The starting design is a helical minibinder of 86 residues, set against the nickel-binding C-terminal domain of the transcription factor NikR from a Planctomycetota bacterium.

Target sequence: MRDSLVDEQWQDSESEVVGVVTVVYDHEQRELSHKLTHIQHHFSQAMVSTLHVHLDEHNCLETVVLKGRSGEIKRVAEQLISAKGVKHGKLVATTTGGSLA

Starting design: DNMSLLERIRRAARNLLRQAEESGNDDARELVEQLLDVLDELESFFSDESEADEAAKAVVKAIIANLESPEFKKVKFEFSEVLASQ

Structure prediction before any mutation:
């Protein structure tokens, strides 16, 4: 069995797309909080906006809006979602008007 | 009538902010204040109104998909209504 890393919808687009990454984590995880900040700084060129919501005593939602090439957005999302301590996360890709046919 | 989706979300957010302040709902207030800042940043960053609308829509969808606590029920409902009216 061979895994393909190619996603035909987002494959190697030269035009920019918008992605929204959402992660849920426990804010008492100090190591995780620092790691999320570090990842965001590392990819600051793609960062449009962020939102941080205290969902309850043990759950925080971090929402990150990104714009850039699909590969860059996927890399940022993977780093955020796979961070140790993230309970779950999701990348939602949108189609922008900048990609006119 | 001619309001963009981003502006309709902003209007709903401002109404929710007022309600949260009146009820002392600090969780809803903080969420909505941050969302208002996000909407300003999206509008400033994207020169294309359609791009800003799509980004705002995606942000709101992502937020309300994760709102489960009673403190956010009104927020979830009102934003769901805004998105459904499109």
């Amino acid at each position: 069995m061979r895994d393909s890393l190619v996603d035909e919808q987002w494959q190697d687009s030269e035009s920019e797309v918008v992605g929204v990454v959402t992660v849920v984590y426990d804010h008492e995880q100090r190591e995780l909080s620092h790691k999320l900040t570090h990842i965001q700084h590392h990819f600051s060129q793609a960062m449009v906006s962020t939102l941080h919501v205290h969902l309850d005593e043990h759950n925080c939602l971090e929402t990150v809006v990104l714009k850039g090439r699909s590969g860059e957005i996927k890399r940022v999302a993977e780093q955020l979602i796979s961070a140790k301590g993230v309970k779950h996360g999701k990348l939602v890709a949108t189609t922008t008007g900048g990609s006119l046919a | 009538d001619n309001m963009s989706l981003l502006e309709r979300i902003r209007r709903a957010a401002r109404n929710l902010l007022r309600q949260a302040e009146e009820s002392g709902n600090d969780d809803a207030r903080e969420l909505v204040e941050q969302l208002l800042d996000v909407l300003d940043e999206l509008e400033s960053f994207f020169s294309d109104e359609s791009e800003a609308d799509e980004a705002a829509k995606a942000v709101v969808k992502a937020i309300i998909a994760n709102l489960e606590s009673p403190e956010f029920k009104k927020v979830k409902f009102e934003f769901s209504e805004v998105l459904a009216s499109q």

The binder lays its second and third helices across the target's strands. From helix 2, L31, L35 and V38 cover target V53 and L51, while E41 hydrogen-bonds to target S49. Binder F45 and F46 lie against target V48 and K67. From helix 3, A58 and V59 rest on target V20, and E51 forms a salt bridge with target K67. F72, in helix 4, meets target V53 and L55.

All structures here are computed, and each verdict comes from scoring a modelled interface, with nothing measured. Every design is compared with the baseline, the best design up to that point. Changes always name binder residues.

What happens with E30P + L67N?

Prediction: The design ranks far lower, and the model finds no reliable placement for it. Binder E30 has no stable target contact to lose, and L67 only grazes target L55. Proline may disrupt helix 2, though the loop change could also contribute.

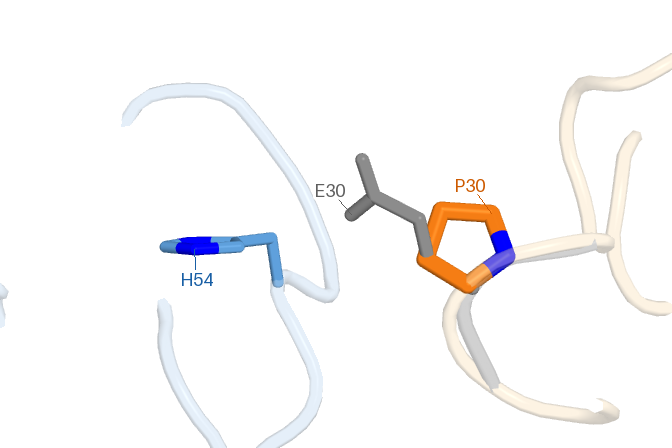
E30P near target H54, overlaid on the earlier pose, with the old side chain gray, the new one orange and target residues blue, as in all close-ups. Throughout, dashed lines are the polar contacts of just the one model drawn; a bond that most other predictions lack is treated as absent in the text.

How does Q34N + I63V compare?

Prediction: It is superior by the score and becomes the baseline. Both side chains get shorter. Binder N34 only brushes target L51 and H52, where Q34 had packing and a hydrogen bond. In helix 3, position 63 shifts its packing from target L51 to L61. The smaller residues may let the helices settle better, but the contacts offer no clear explanation.

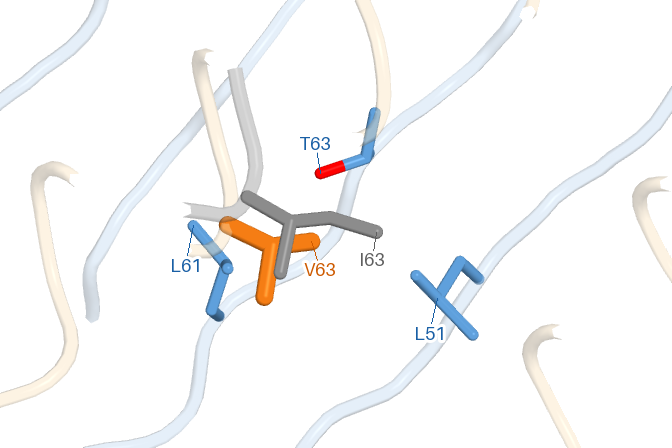
I63V with target L51, L61 and T63.

What does L35E + V59A do?

Prediction: Binding is predicted to be far worse, with no trustworthy pose. In the baseline, binder L35 lightly touches target L51 and V59 sits against target T63. A charge beside this largely nonpolar patch and a gap left by alanine could each be costly.

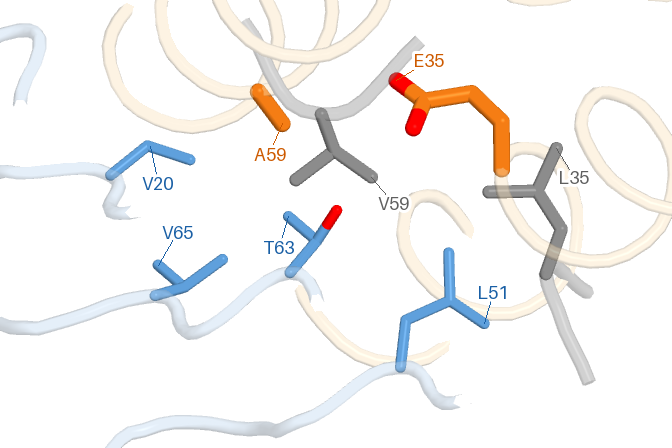
V59A and L35E with target V20, L51, T63 and V65.

And L31I + E51S + V59L?

Prediction: This design is far inferior by the score and has no dependable pose. The changes reshape the binder side chains that meet target V53 and T63, and remove the acid that pairs with target K67. Either poor fit or the missing charge could be responsible.

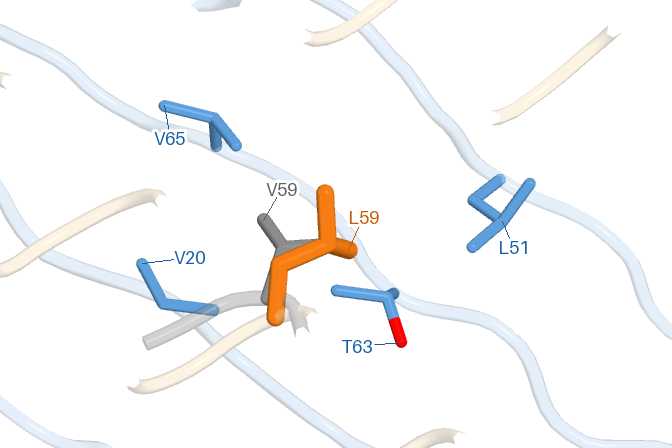
V59L with target V20, L51, T63 and V65.

Where does D27Y + E54R stand?

Prediction: It ranks higher and is carried forward. Binder D27 has no lasting contact, whereas Y27 spreads its ring over target H54, L55 and D56. Binder R54 lies along target T94 and L100, where E54 only skimmed T94 and T95. Binder E30 and N34 also gain hydrogen bonds, to target H54 and the H52 backbone respectively, although A62 leaves target T22. The gain plausibly comes from extending the interface at both ends.

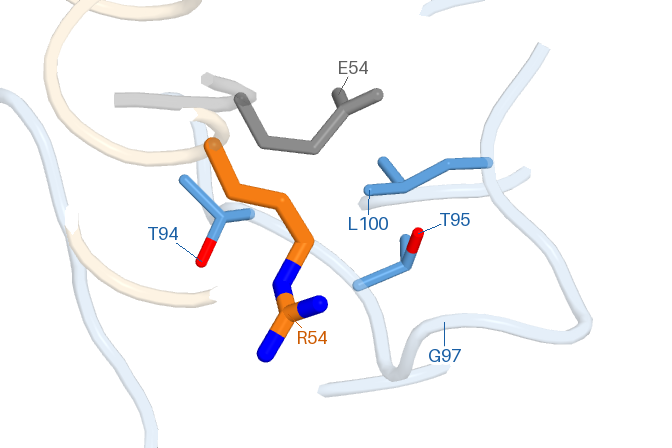
E54R with target T94, T95, G97 and L100.

What comes of V63A + F72S?

Prediction: The design ranks far lower and adopts a different pose. Binder F72 rests on target L55, but serine makes no persistent contact. Position 63 touches the target only lightly with either residue. Losing nonpolar bulk probably leaves this end poorly anchored.

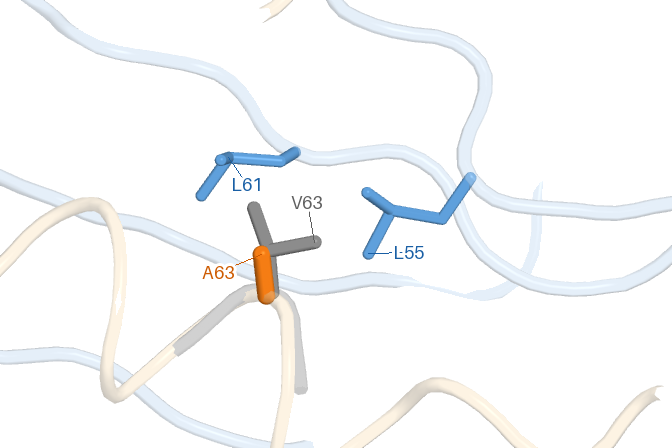
V63A with target L55 and L61, the old binder overlaid on the new pose.

How does R54Y + K61F fare?

Prediction: It ranks about level, so the baseline stays. Binder Y54 keeps the contacts with target T94 and L100, adds V18 and A93, and hydrogen-bonds to the T94 backbone. Binder position 61 stays off the target with either residue. The extra contacts bring no evident advantage, and a positive charge at binder position 54 appears optional.

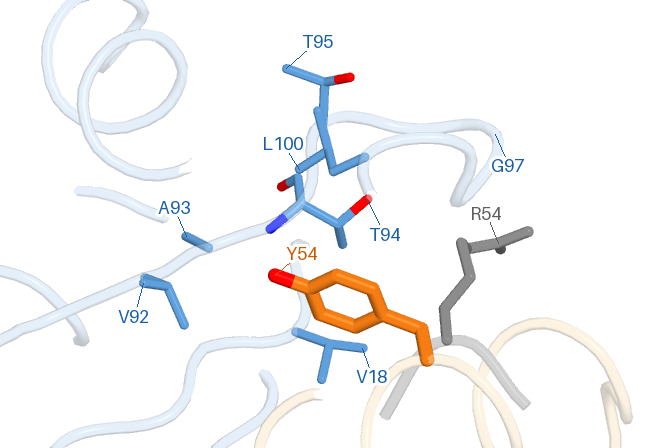
R54Y with target V18, V92, A93, T94, T95 and L100.

What about E30D + F72Y?

Prediction: The score is essentially unchanged, and neither change is kept. The shorter binder D30 loses the hydrogen bond to target H54, and N34 loses its bond too. Binder Y72 still covers target L55 and adds a hydrogen bond to the H54 backbone. These effects may cancel, or the bonds may matter little.

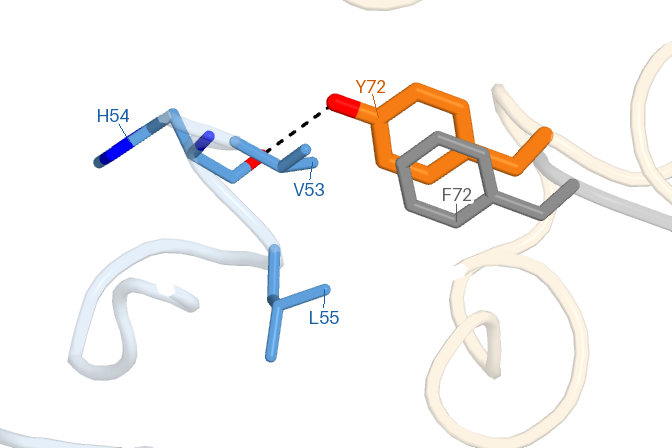
F72Y with target V53, H54 and L55.

What follows from Y27D + E30M + Q86K?

Prediction: The design is predicted to bind far worse. None of the new residues holds a target contact, so the binder's packing on target H54, L55 and D56 from position 27 disappears, along with the E30 hydrogen bond. Q86 only grazed target A101. Since the previous design tolerates losing the E30 bond, the missing tyrosine is the leading suspect, especially as it gives way to an acid near target D56.

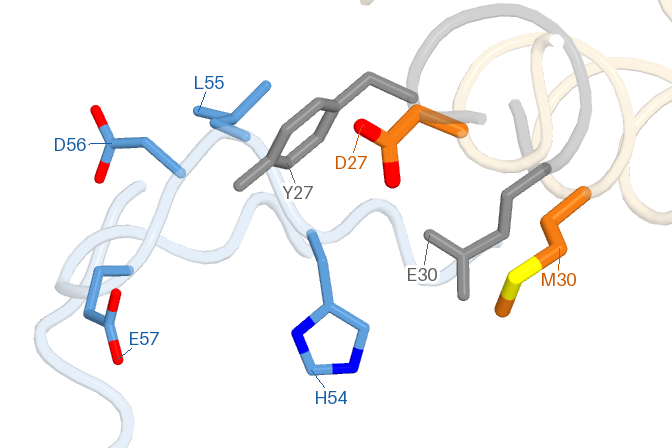
Y27D and E30M with target H54, L55, D56 and E57.

How does V59A + K61E rank?

Prediction: It falls far below the baseline. Binder V59 lightly touches target V20, L51, T63 and V65, and alanine no longer reaches L51. Binder position 61 remains out of contact. Valine may fill space that matters despite its light contacts, although the charge reversal could also hurt, perhaps within the binder itself.

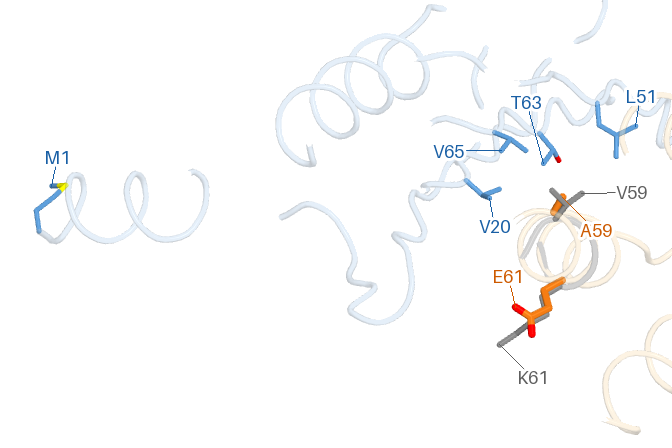
V59A and K61E with target V20, L51, T63 and V65.

What is the effect of F45L + R54Y?

Prediction: The design is inferior by the score. Binder L45 keeps target V48 but loses K67, whose long side chain lay against the phenylalanine ring. Binder Y54 packs only on target T94 here. R54Y is tolerated alongside K61F, which points toward the lost ring at position 45 as the likelier cause.

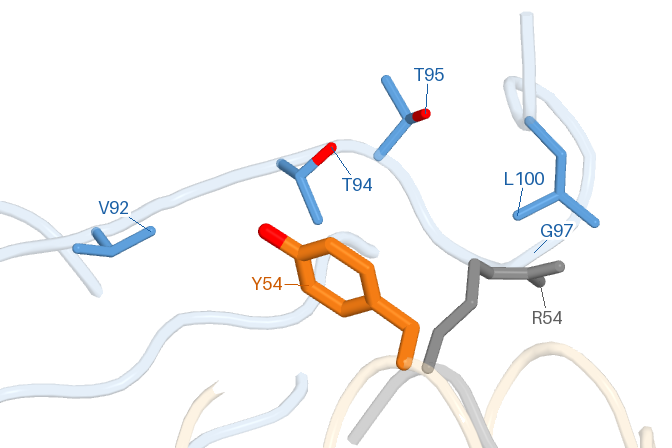
R54Y with target V92, T94, T95, G97 and L100.

What happens with Y27A + A58K?

Prediction: It ranks far lower, and its placement becomes uncertain. Alanine removes the binder ring that covers target H54 through D56. Lysine puts a long, charged side chain where binder A58 meets the nonpolar target V20. Either could undermine the interface.

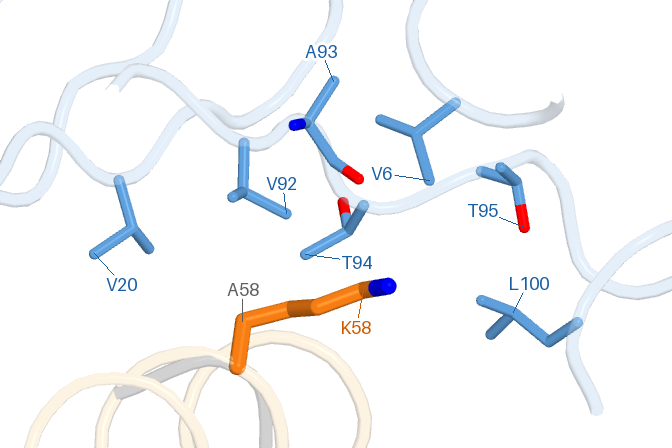
A58K overlaid on the earlier pose, with target V6, V20, V92 and T94.

And E41L + N66W?

Prediction: Predicted binding is far worse, and no convincing pose emerges. Leucine cannot make binder E41's hydrogen bond to target S49. Tryptophan is much bulkier than binder N66, which already lies against target L61, so crowding is a possible cause.

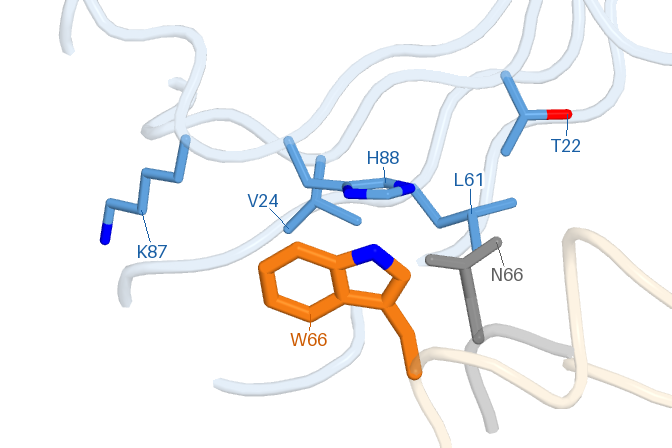
N66W with target T22, V24, L61, K87 and H88.

How does E41D + F45Y + K61R compare?

Prediction: It ties roughly with the baseline and is not adopted. Binder D41 preserves the hydrogen bond to target S49, Y45 keeps a ring against target V48 and K67, and R61 makes no steady contact. Helix 3 gains some packing on target T22, V24 and L61. These conservative changes seem to preserve the chemistry that counts.

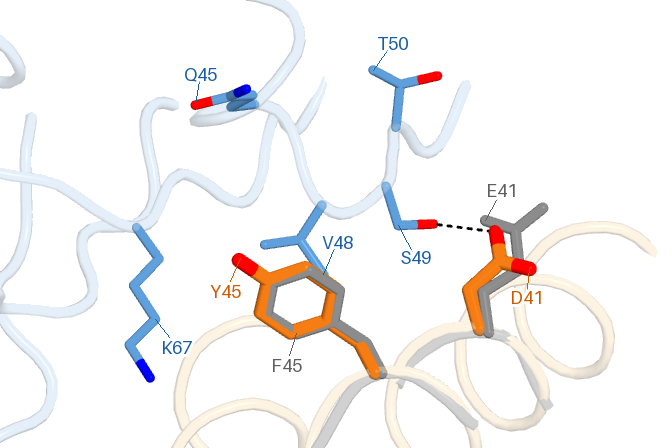
F45Y and E41D with target V48, S49, T50 and K67.

Where does L31W + E51G + V63T land?

Prediction: The design is far inferior by the score. Binder W31 still meets target V53, and binder T63 packs on target L51 and L61 while hydrogen-bonding to the target's own T63. G51, however, loses the salt bridge to target K67, and glycine may loosen helix 3. That loss could outweigh the new contacts, though the bulky tryptophan or polar threonine may share the blame.

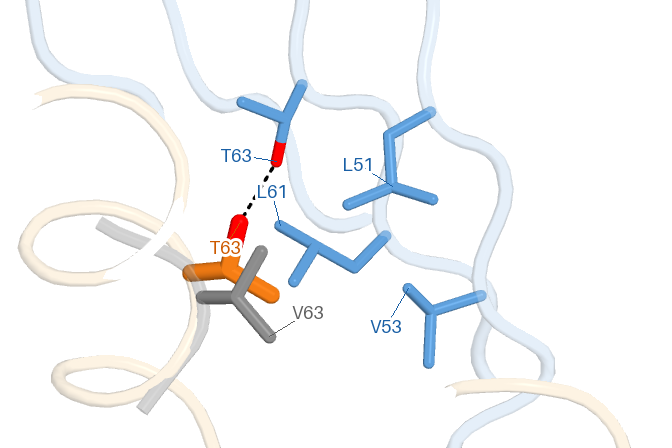
V63T with target L51, V53, L61 and T63.

What does L31E + E41A + F72Y do?

Prediction: It ranks far lower, without a credible pose. Glutamate brings a charge to the binder's contact with nonpolar target V53, and alanine cannot hydrogen-bond to target S49. F72Y is tolerated in an earlier design, so the other two changes are more suspect.

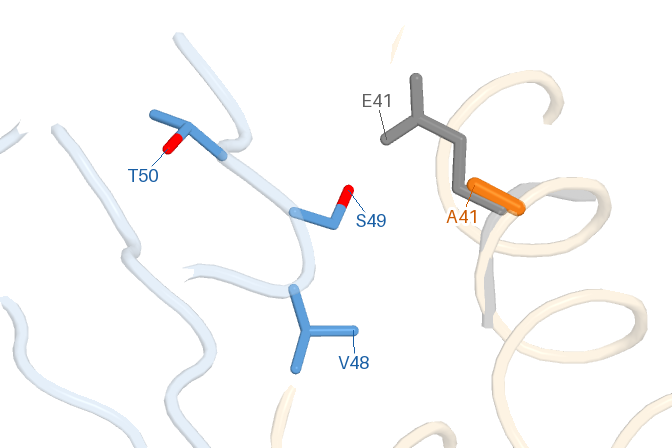
E41A overlaid on the earlier pose, with target V48, S49 and T50.

What comes of A55V + A58I + A62G?

Prediction: The design is predicted to bind better and becomes the baseline. Binder V55 packs on target V18, which alanine only grazed. Binder I58 keeps target V20 and extends to V92 and T94. G62 touches the target only lightly, while binder V59 and N66 gain packing on target V20 and V24, respectively. The larger branched side chains probably fill space over the strands, and glycine may allow a closer approach, but their contributions cannot be separated.

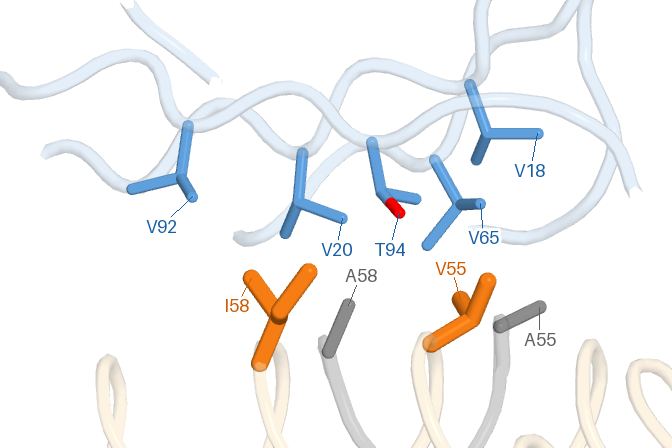
A58I and A55V with target V18, V20, V65, V92 and T94.

How does V38T + E41K fare?

Prediction: Its rank is about the same, and the baseline holds. Binder T38 trades packing on target L51 for a hydrogen bond to the T50 backbone. Binder K41 still lies against target S49 but loses the hydrogen bond. In this setting, neither that bond nor an acid at position 41 seems essential.

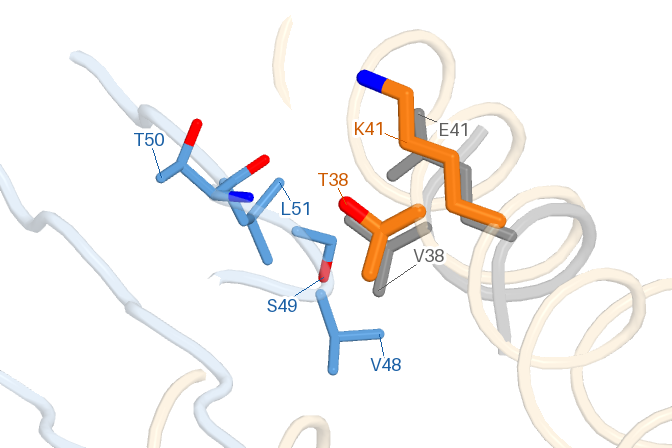
V38T and E41K with target V48, S49, T50 and L51.

What about N34D + E41D?

Prediction: Expected binding hardly changes, and the changes are not kept. Binder D41 retains the hydrogen bond to target S49. Binder D34 loses the bond to the target H52 backbone, perhaps because aspartate lacks asparagine's donor group, and E30 loosens its hold on target H54. These polar contacts appear to carry little weight.

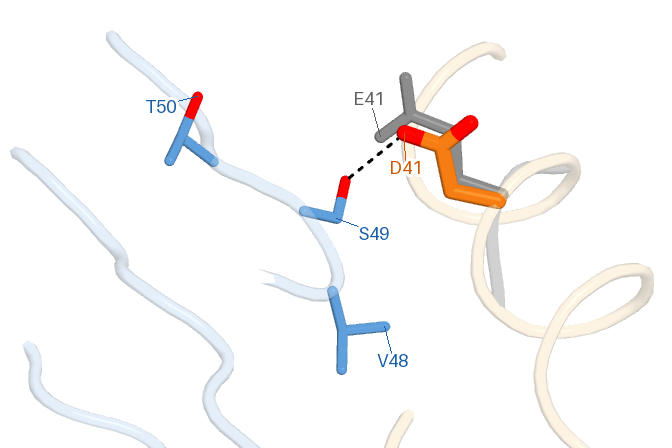
E41D with target V48, S49 and T50.

The best design overall carries Q34N + I63V, D27Y + E54R and A55V + A58I + A62G. It ranks far higher than the start, and its interface is predicted with confidence.

Final design: DNMSLLERIRRAARNLLRQAEESGNDYARELVENLLDVLDELESFFSDESEADRVAKIVVKGVIANLESPEFKKVKFEFSEVLASQ

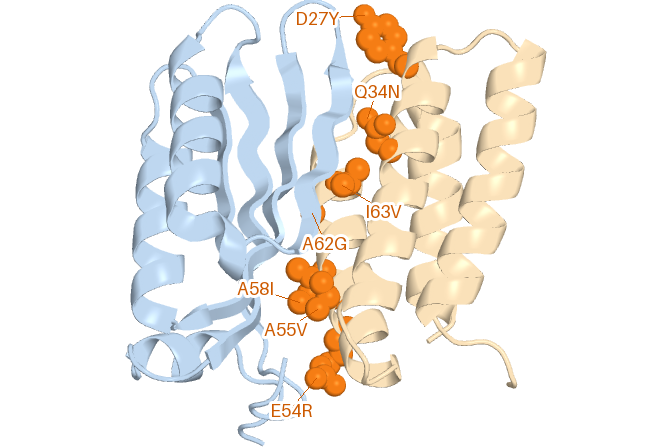
The final complex, with the target pale blue, the binder pale orange and side chains that differ from the start as orange spheres.

What does this target want from a binder?

The predictions favor close nonpolar packing across its strands. That means branched side chains at binder positions 55, 58 and 59, over target V18, V20, V92 and T63, and leucine at 31 against target V53. Around that center they favor aromatic rings: tyrosine at 27 over target H54 through D56, and phenylalanine or tyrosine at 45 and 72, against target V48 and L55 respectively. Arginine or tyrosine serves at binder position 54, near target T94. Binder positions 30, 34, 38 and 41 accept some polar alternatives, and individual hydrogen bonds there seem dispensable.

The predictions disfavor designs that strip away those rings, put charges at binder positions 31, 35 or 58, replace V59 or E51, add a bulky ring at 66, or place proline in helix 2. Because every design combines several changes, these preferences are inferences, firmest where different combinations agree.